Engineer: Which surface of the target, a DUF5130 family protein from Actinomycetota, does this 63-residue minibinder cover?
Target sequence: MLAGDSLTTDDVERIEVTVARERARCGVDFSVYVGALEQGRDTALALHAELGEAADDAVLVAVDPGARSTEIVTGAKARRWVDDRACALAALAMISSLSGGDLVGGICHGLTTLGDQARHPQALHTDQP
Starting binder: MSEEERKKILGKIVIELIEETGWKPTAEDAEFDEEDLEEVLALFLSNPKNRELALKIIEKYLA

Folding the sequences together gives this model.
């Protein structure tokens, strides 16, 4: 999934480490897509649906560097933890780095923002022991 | 300055910042309050590559 910019192995690992960290912090499954969103949000919705049974618990973060667009799709169950406000803030956080040409940094900022905004007492008040 | 005026100015700053980047956020929107807008601005300022742009826009509304 290399589109527009060169994503090195290190870049992919940075994103994957961030996904794992934020999942551990807030209990939400994040998925990342970098590439063309030819129909914008409709493409992002289709990509999210491809997660299958996991889709309801997942948040997809999609970035189209060529079109300079971002989309965040929250599964029905994930919306208990990550609401529209969190997604809107995360999209703007991504743009704060994407605008400077830092694709990986932008994605990681978005993921971190989602983790921070997702029921911020997740570490204090988790459903898991 | 009233809370409503402060929020309105912050909103204009954030909107102009996003427009200047050329990036399009998701169409799925939520209404931002003042704290949200301040957080977005802080995110832009935390990135040195955006700091000059962000400060330029802020100065426009403070002048």
């Amino acid at each position: 999934m290399l589109a527009g910019d060169s994503l090195t192995t290190d870049d992919v690992e940075r994103i994957e480490v961030t996904v794992a960290r934020e999942r551990a912090r807030c209990g939400v499954d994040f998925s990342v897509y970098v590439g063309a969103l030819e129909q914008g949000r409709d493409t992002a919705l289709a990509l999210h649906a491809e997660l299958g049974e996991a889709a309801d618990d997942a948040v997809l973060v999609a970035v189209d560097p060529g079109a300079r667009s971002t989309e965040i799709v929250t599964g029905a169950k994930a919306r208990r933890w990550v609401d529209d406000r969190a997604c809107a803030l995360a999209a703007l956080a991504m743009i704060s780095s994407l605008s400077g040409g830092d694709l990986v940094g932008g994605i990681c900022h978005g993921l971190t923002t989602l983790g921070d905004q997702a029921r911020h007492p997740q570490a204090l008040h988790t459903d898991q022991p | 300055m009233s809370e409503e005026e402060r929020k309105k100015i912050l909103g204009k700053i954030v909107i102009e910042l996003i427009e200047e980047t050329g990036w399009k956020p998701t169409a799925e929107d939520a209404e931002f309050d003042e704290e949200d807008l301040e957080e977005v601005l802080a995110l832009f300022l935390s990135n040195p590559k955006n700091r000059e742009l962000a400060l330029k826009i802020i100065e426009k509304y403070l002048a």

Analyst: It covers a helical face running from target D84 to G100, and the neighbouring strand from R68 to E71. All structures and outcomes here are computed predictions, unchecked by experiment.

Engineer: Does mutating the binder from I to Y at position 18 loosen the predicted hold?

Analyst: Yes, it loosens. In the first helix, I18 rests against target L92. Tyrosine adds contact with target I95 and a hydrogen bond to L92's backbone, but binder T26 and F44 lose interactions, suggesting the ring disturbs the fit.

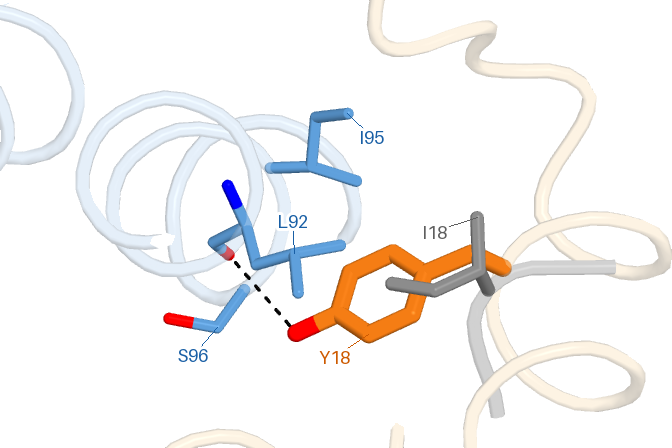
I to Y at position 18 near target L92, I95 and S96, with the old side chain gray, the new orange and the target's residues blue. In every panel, a dashed line is a polar contact in that particular model; the text goes by what most predictions agree on, which may be fewer bonds.

Engineer: Is A to E at position 27 predicted to bind more tightly or more loosely?

Analyst: More tightly, so it becomes the working design. This loop alanine only grazes target E71, and glutamate puts a like charge there, which hardly explains the gain. Binder T26 does acquire another hydrogen bond, to target T70.

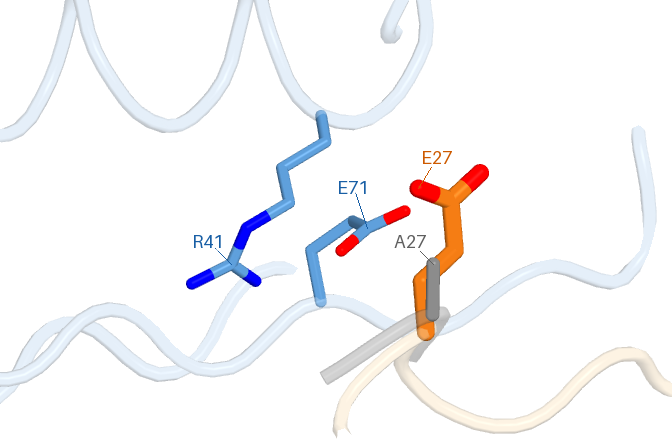
A to E at position 27, with target R41 and E71.

Engineer: Do T to I at position 26, F to M at 44 and N to Q at 47 enhance predicted affinity?

Analyst: No, they diminish it. Isoleucine lacks a hydroxyl and gives up threonine's hydrogen bonds to target R41, T70 and E71. Methionine loses contact with target I95, and glutamine drops the bond to target S96's backbone. Any of these could contribute.

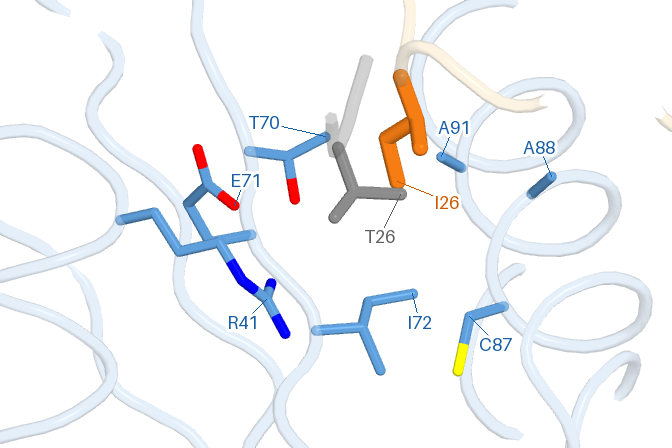
T to I at position 26, with target residues including R41, T70 and E71.

Engineer: Would W to Y at position 23 bind better or worse in the predictions?

Analyst: Far worse, with no reliable placement on the target. This loop tryptophan spans target V63, R68 to T70, I95, L98 and S99. A smaller ring probably cannot bridge strand and helix as well.

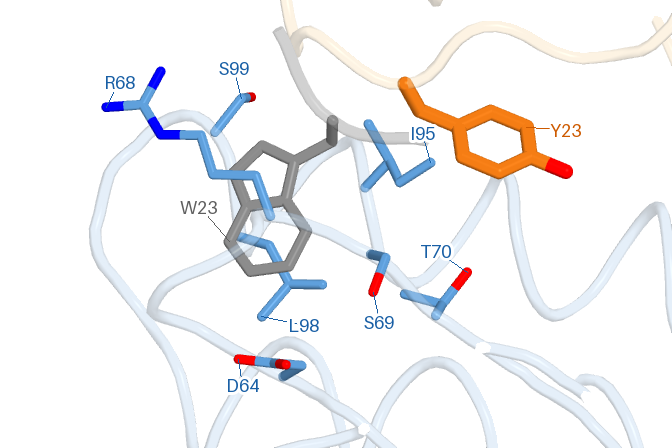
W to Y at position 23, overlaid on the earlier pose, with target residues including R68, I95 and L98.

Engineer: Should we keep F to T at position 32, V to L at 40 and N to S at 50?

Analyst: No, they seem to undermine predicted binding severely, leaving the arrangement uncertain. Binder F32 lies against target R85, A88, L89 and L92, V40 touches L92, and N50 hydrogen-bonds to S96 and S99. Both nonpolar packing and polar reach may suffer.

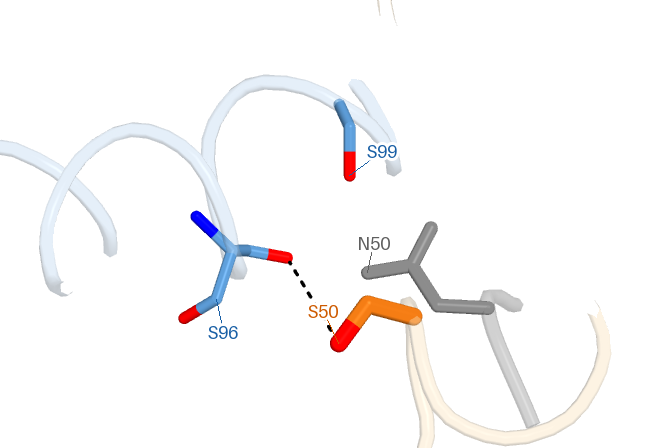
N to S at position 50, with target S96 and S99.

Engineer: Report the expected outcome of K to I at position 24 with A to S at 30.

Analyst: Likely much impaired, with no dependable docking. Binder K24 pairs its backbone with target R68 and T70, while A30 touches target R85. Isoleucine could make those backbone bonds in principle, so the cause is unclear.

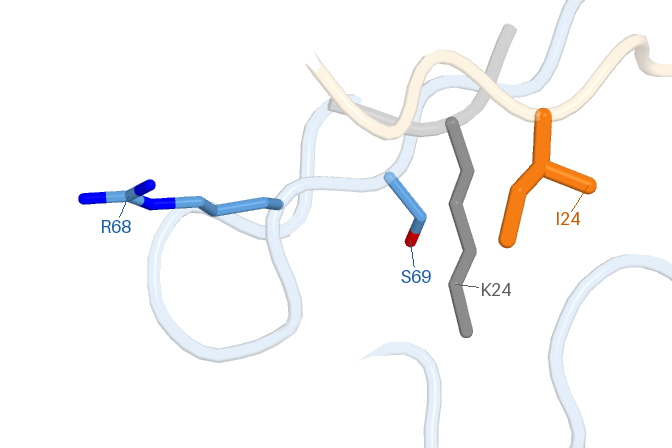
K to I at position 24, overlaid on the earlier pose, with target R68 and S69.

Engineer: Does I to W at position 18 reduce the modelled hold?

Analyst: Yes, sharply, and the binder finds no convincing position. Isoleucine fits against target L92 and I95. Since tyrosine also loses ground, space for an aromatic ring appears limited.

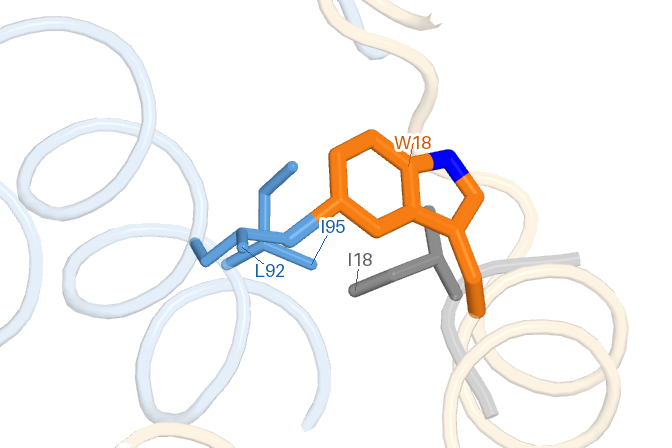
I to W at position 18, with target L92 and I95.

Engineer: Is predicted binding tighter or looser with N to E at position 47?

Analyst: Much looser, with no trustworthy pose. The loop asparagine hydrogen-bonds to target S96's backbone. Glutamate is longer and its side chain cannot donate a hydrogen bond, which may remove that tether.

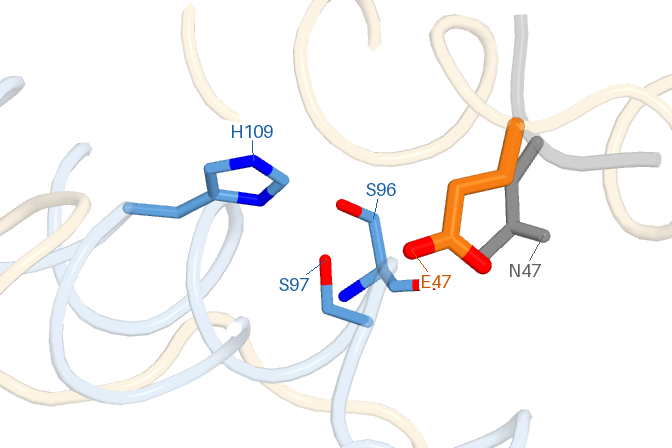
N to E at position 47, overlaid on the earlier pose, with target S96, S97 and H109.

Engineer: Does E to A at position 31 raise computed affinity?

Analyst: No, it falls steeply, and the complex becomes uncertain. This loop glutamate only brushes target R85, so its contacts don't explain so large a loss.

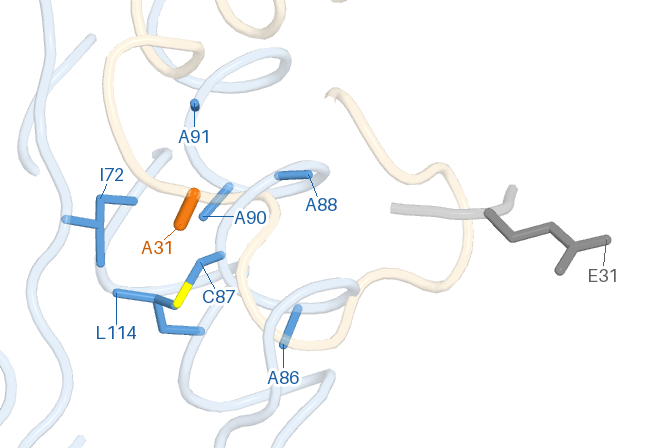
E to A at position 31, overlaid on the earlier pose, with target residues including C87, A88 and A91.

Engineer: Is W to I at position 23 with E to Y at 39 a better or worse prospect?

Analyst: Much worse for predicted binding. Isoleucine retains target R68, I95, L98 and S99 but loses V63, S69 and T70, and binder K24's backbone pairing disappears. Tyrosine, in the second helix, gains a hydrogen bond to target T113 where glutamate had no steady partner. That apparently cannot offset losing the strand.

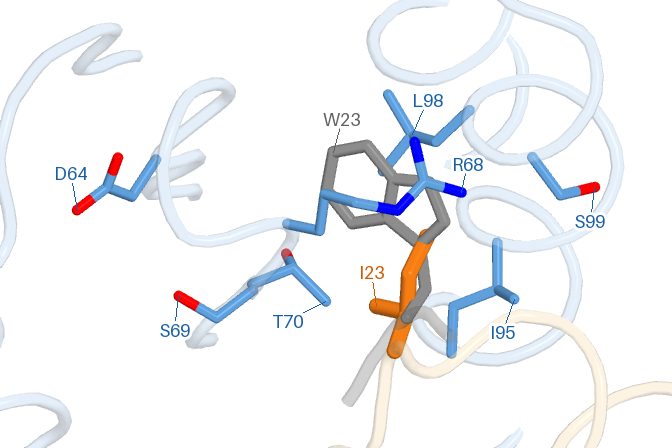
W to I at position 23, with target residues including S69, T70 and I95.

Engineer: Do T to S at position 26 and D to E at 36 belong in the working design?

Analyst: No, together they lower predicted binding. Serine keeps the hydrogen bond to target R41 but loses T70, E71 and A91. Glutamate preserves the salt bridge to target R85 but leaves L89. Either loss could matter.

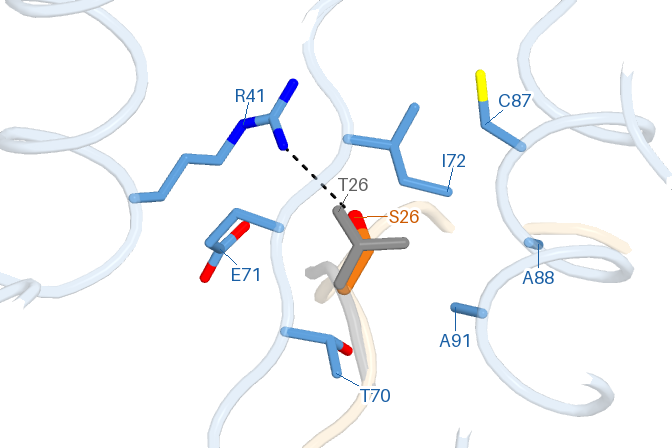
T to S at position 26, with target residues including R41, T70 and E71.

Engineer: What is expected from F to V at position 32?

Analyst: Greatly impaired binding, without a credible pose. Phenylalanine reaches from the loop to target R85, A88, L89 and L92. Valine, like threonine earlier, is short and branches beside the backbone, so it may reach that helix poorly.

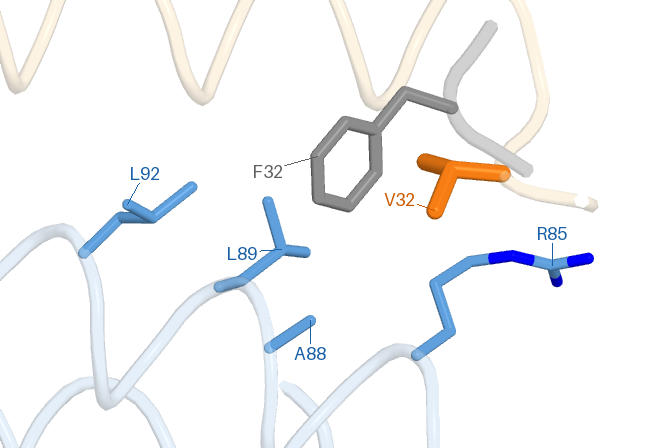
F to V at position 32, with target R85, A88, L89 and L92.

Engineer: Does A to K at position 30 with N to D at 47 weaken the predicted hold?

Analyst: Yes, greatly, and the placement is unresolved. Lysine could bring positive charge near target R85, which alanine touches. Aspartate lacks the amide that presumably bonds to target S96. This round cannot separate those effects.

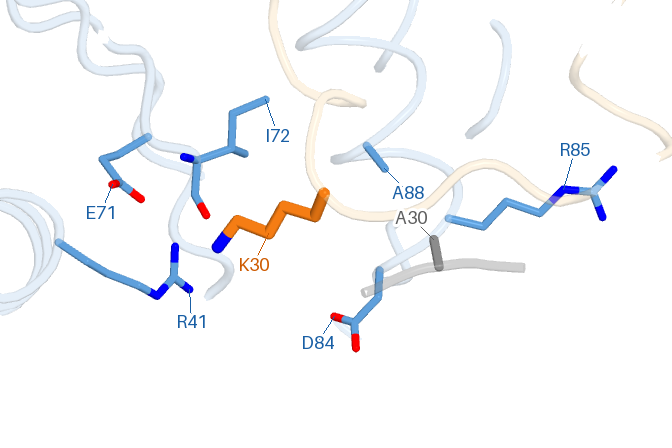
A to K at position 30, overlaid on the earlier pose, with target residues including R41, D84 and R85.

Engineer: Would W to N at position 23, T to A at 26 and E to R at 27 tighten or loosen modelled binding?

Analyst: They loosen it greatly, leaving no clear docking. Arginine might complement target E71, but the mutations also remove tryptophan's broad surface and the hydroxyl that can bond to target R41 and E71. The individual costs are unknown.

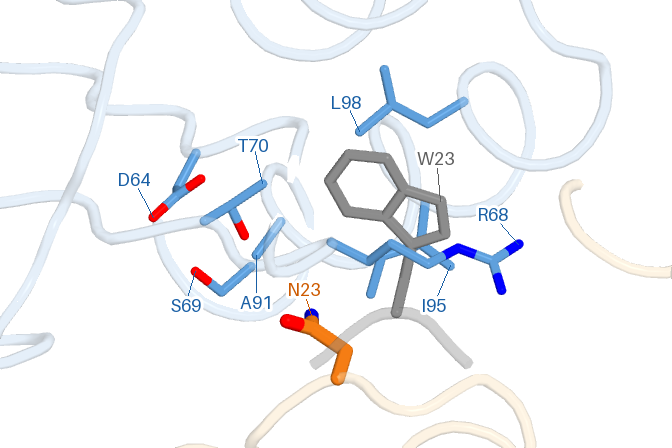
W to N at position 23, with target residues including R68, T70 and I95.

Engineer: Does P to M at position 25 with F to L at 32 enhance predicted affinity?

Analyst: Yes, and both join the working design. Proline touches only target I95, whereas flexible methionine covers A91, L92 and I95. Leucine retains just target L89, and binder T26 loses hydrogen bonds to target R41 and T70. Broader nonpolar packing at 25 may compensate, though neither mutation appears alone.

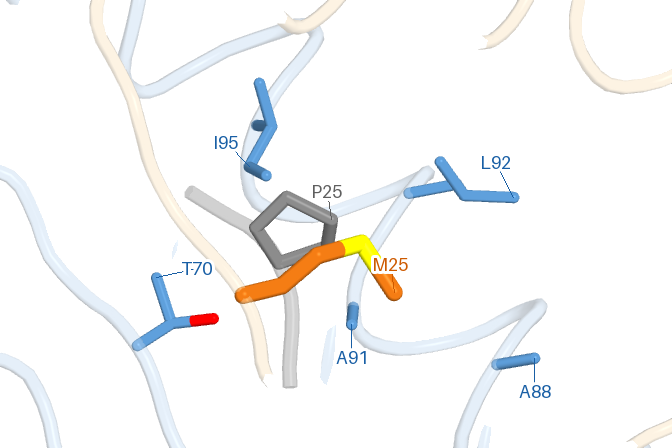
P to M at position 25, with target residues including A91, L92 and I95.

Engineer: Is predicted binding better or worse with E to R at position 3, E to A at 4 and T to S at 26?

Analyst: Better, and all three are kept. Positions 3 and 4, in the first helix, have no steady target contact before or after. Serine keeps the hydrogen bond to target E71 but stops touching R41. These contacts don't explain the gain, and the same serine belongs to an earlier losing pair, so context may matter.

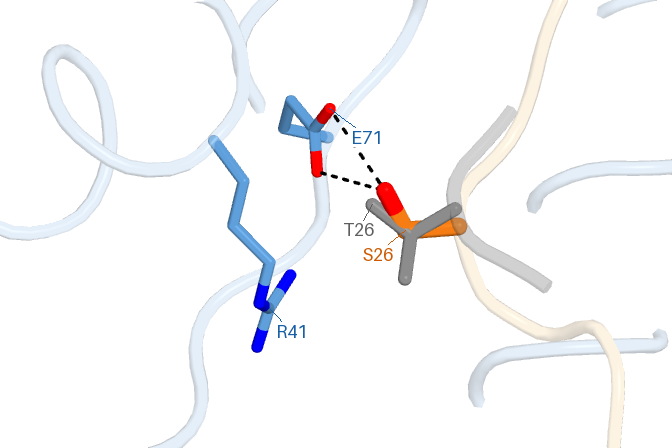
T to S at position 26, with target R41 and E71.

Engineer: Which design comes out best overall?

Analyst: This last one, carrying binder R3, A4, M25, S26, E27 and L32. Its predicted binding is far better than the start's, and its modelled interface is confident.
Final binder: MSRAERKKILGKIVIELIEETGWKMSEEDAELDEEDLEEVLALFLSNPKNRELALKIIEKYLA

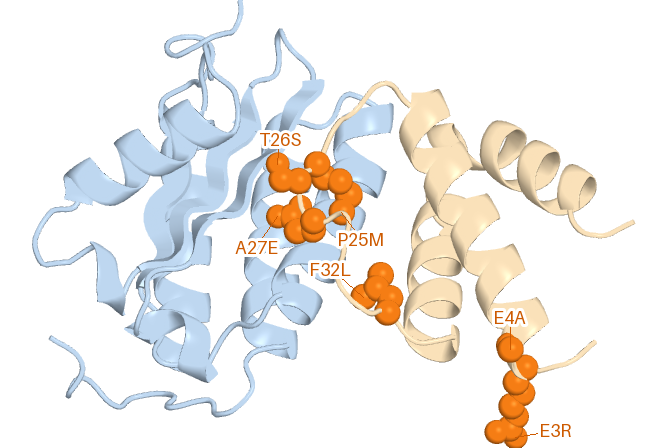
The final complex, with the target pale blue, the binder pale orange and side chains differing from the start as orange spheres.

Engineer: What does this target want from a binder?

Analyst: The predictions favor tryptophan at binder position 23, bridging strand and helix, with the backbone at 24 paired to target R68 and T70. The target's nonpolar stretch from L89 to I95 suits binder I18, M25, L32, V40 and F44. Around it, the best design places a small hydroxyl at 26 against target E71, aspartate at 36 against target R85, and asparagines at 47 and 50 against target S96.

They disfavor aromatic rings at 18, smaller residues at 23, valine at 32, glutamate at 47 and alanine at 31. Preferences drawn from combined mutations, including those at 25 and 26, remain tentative.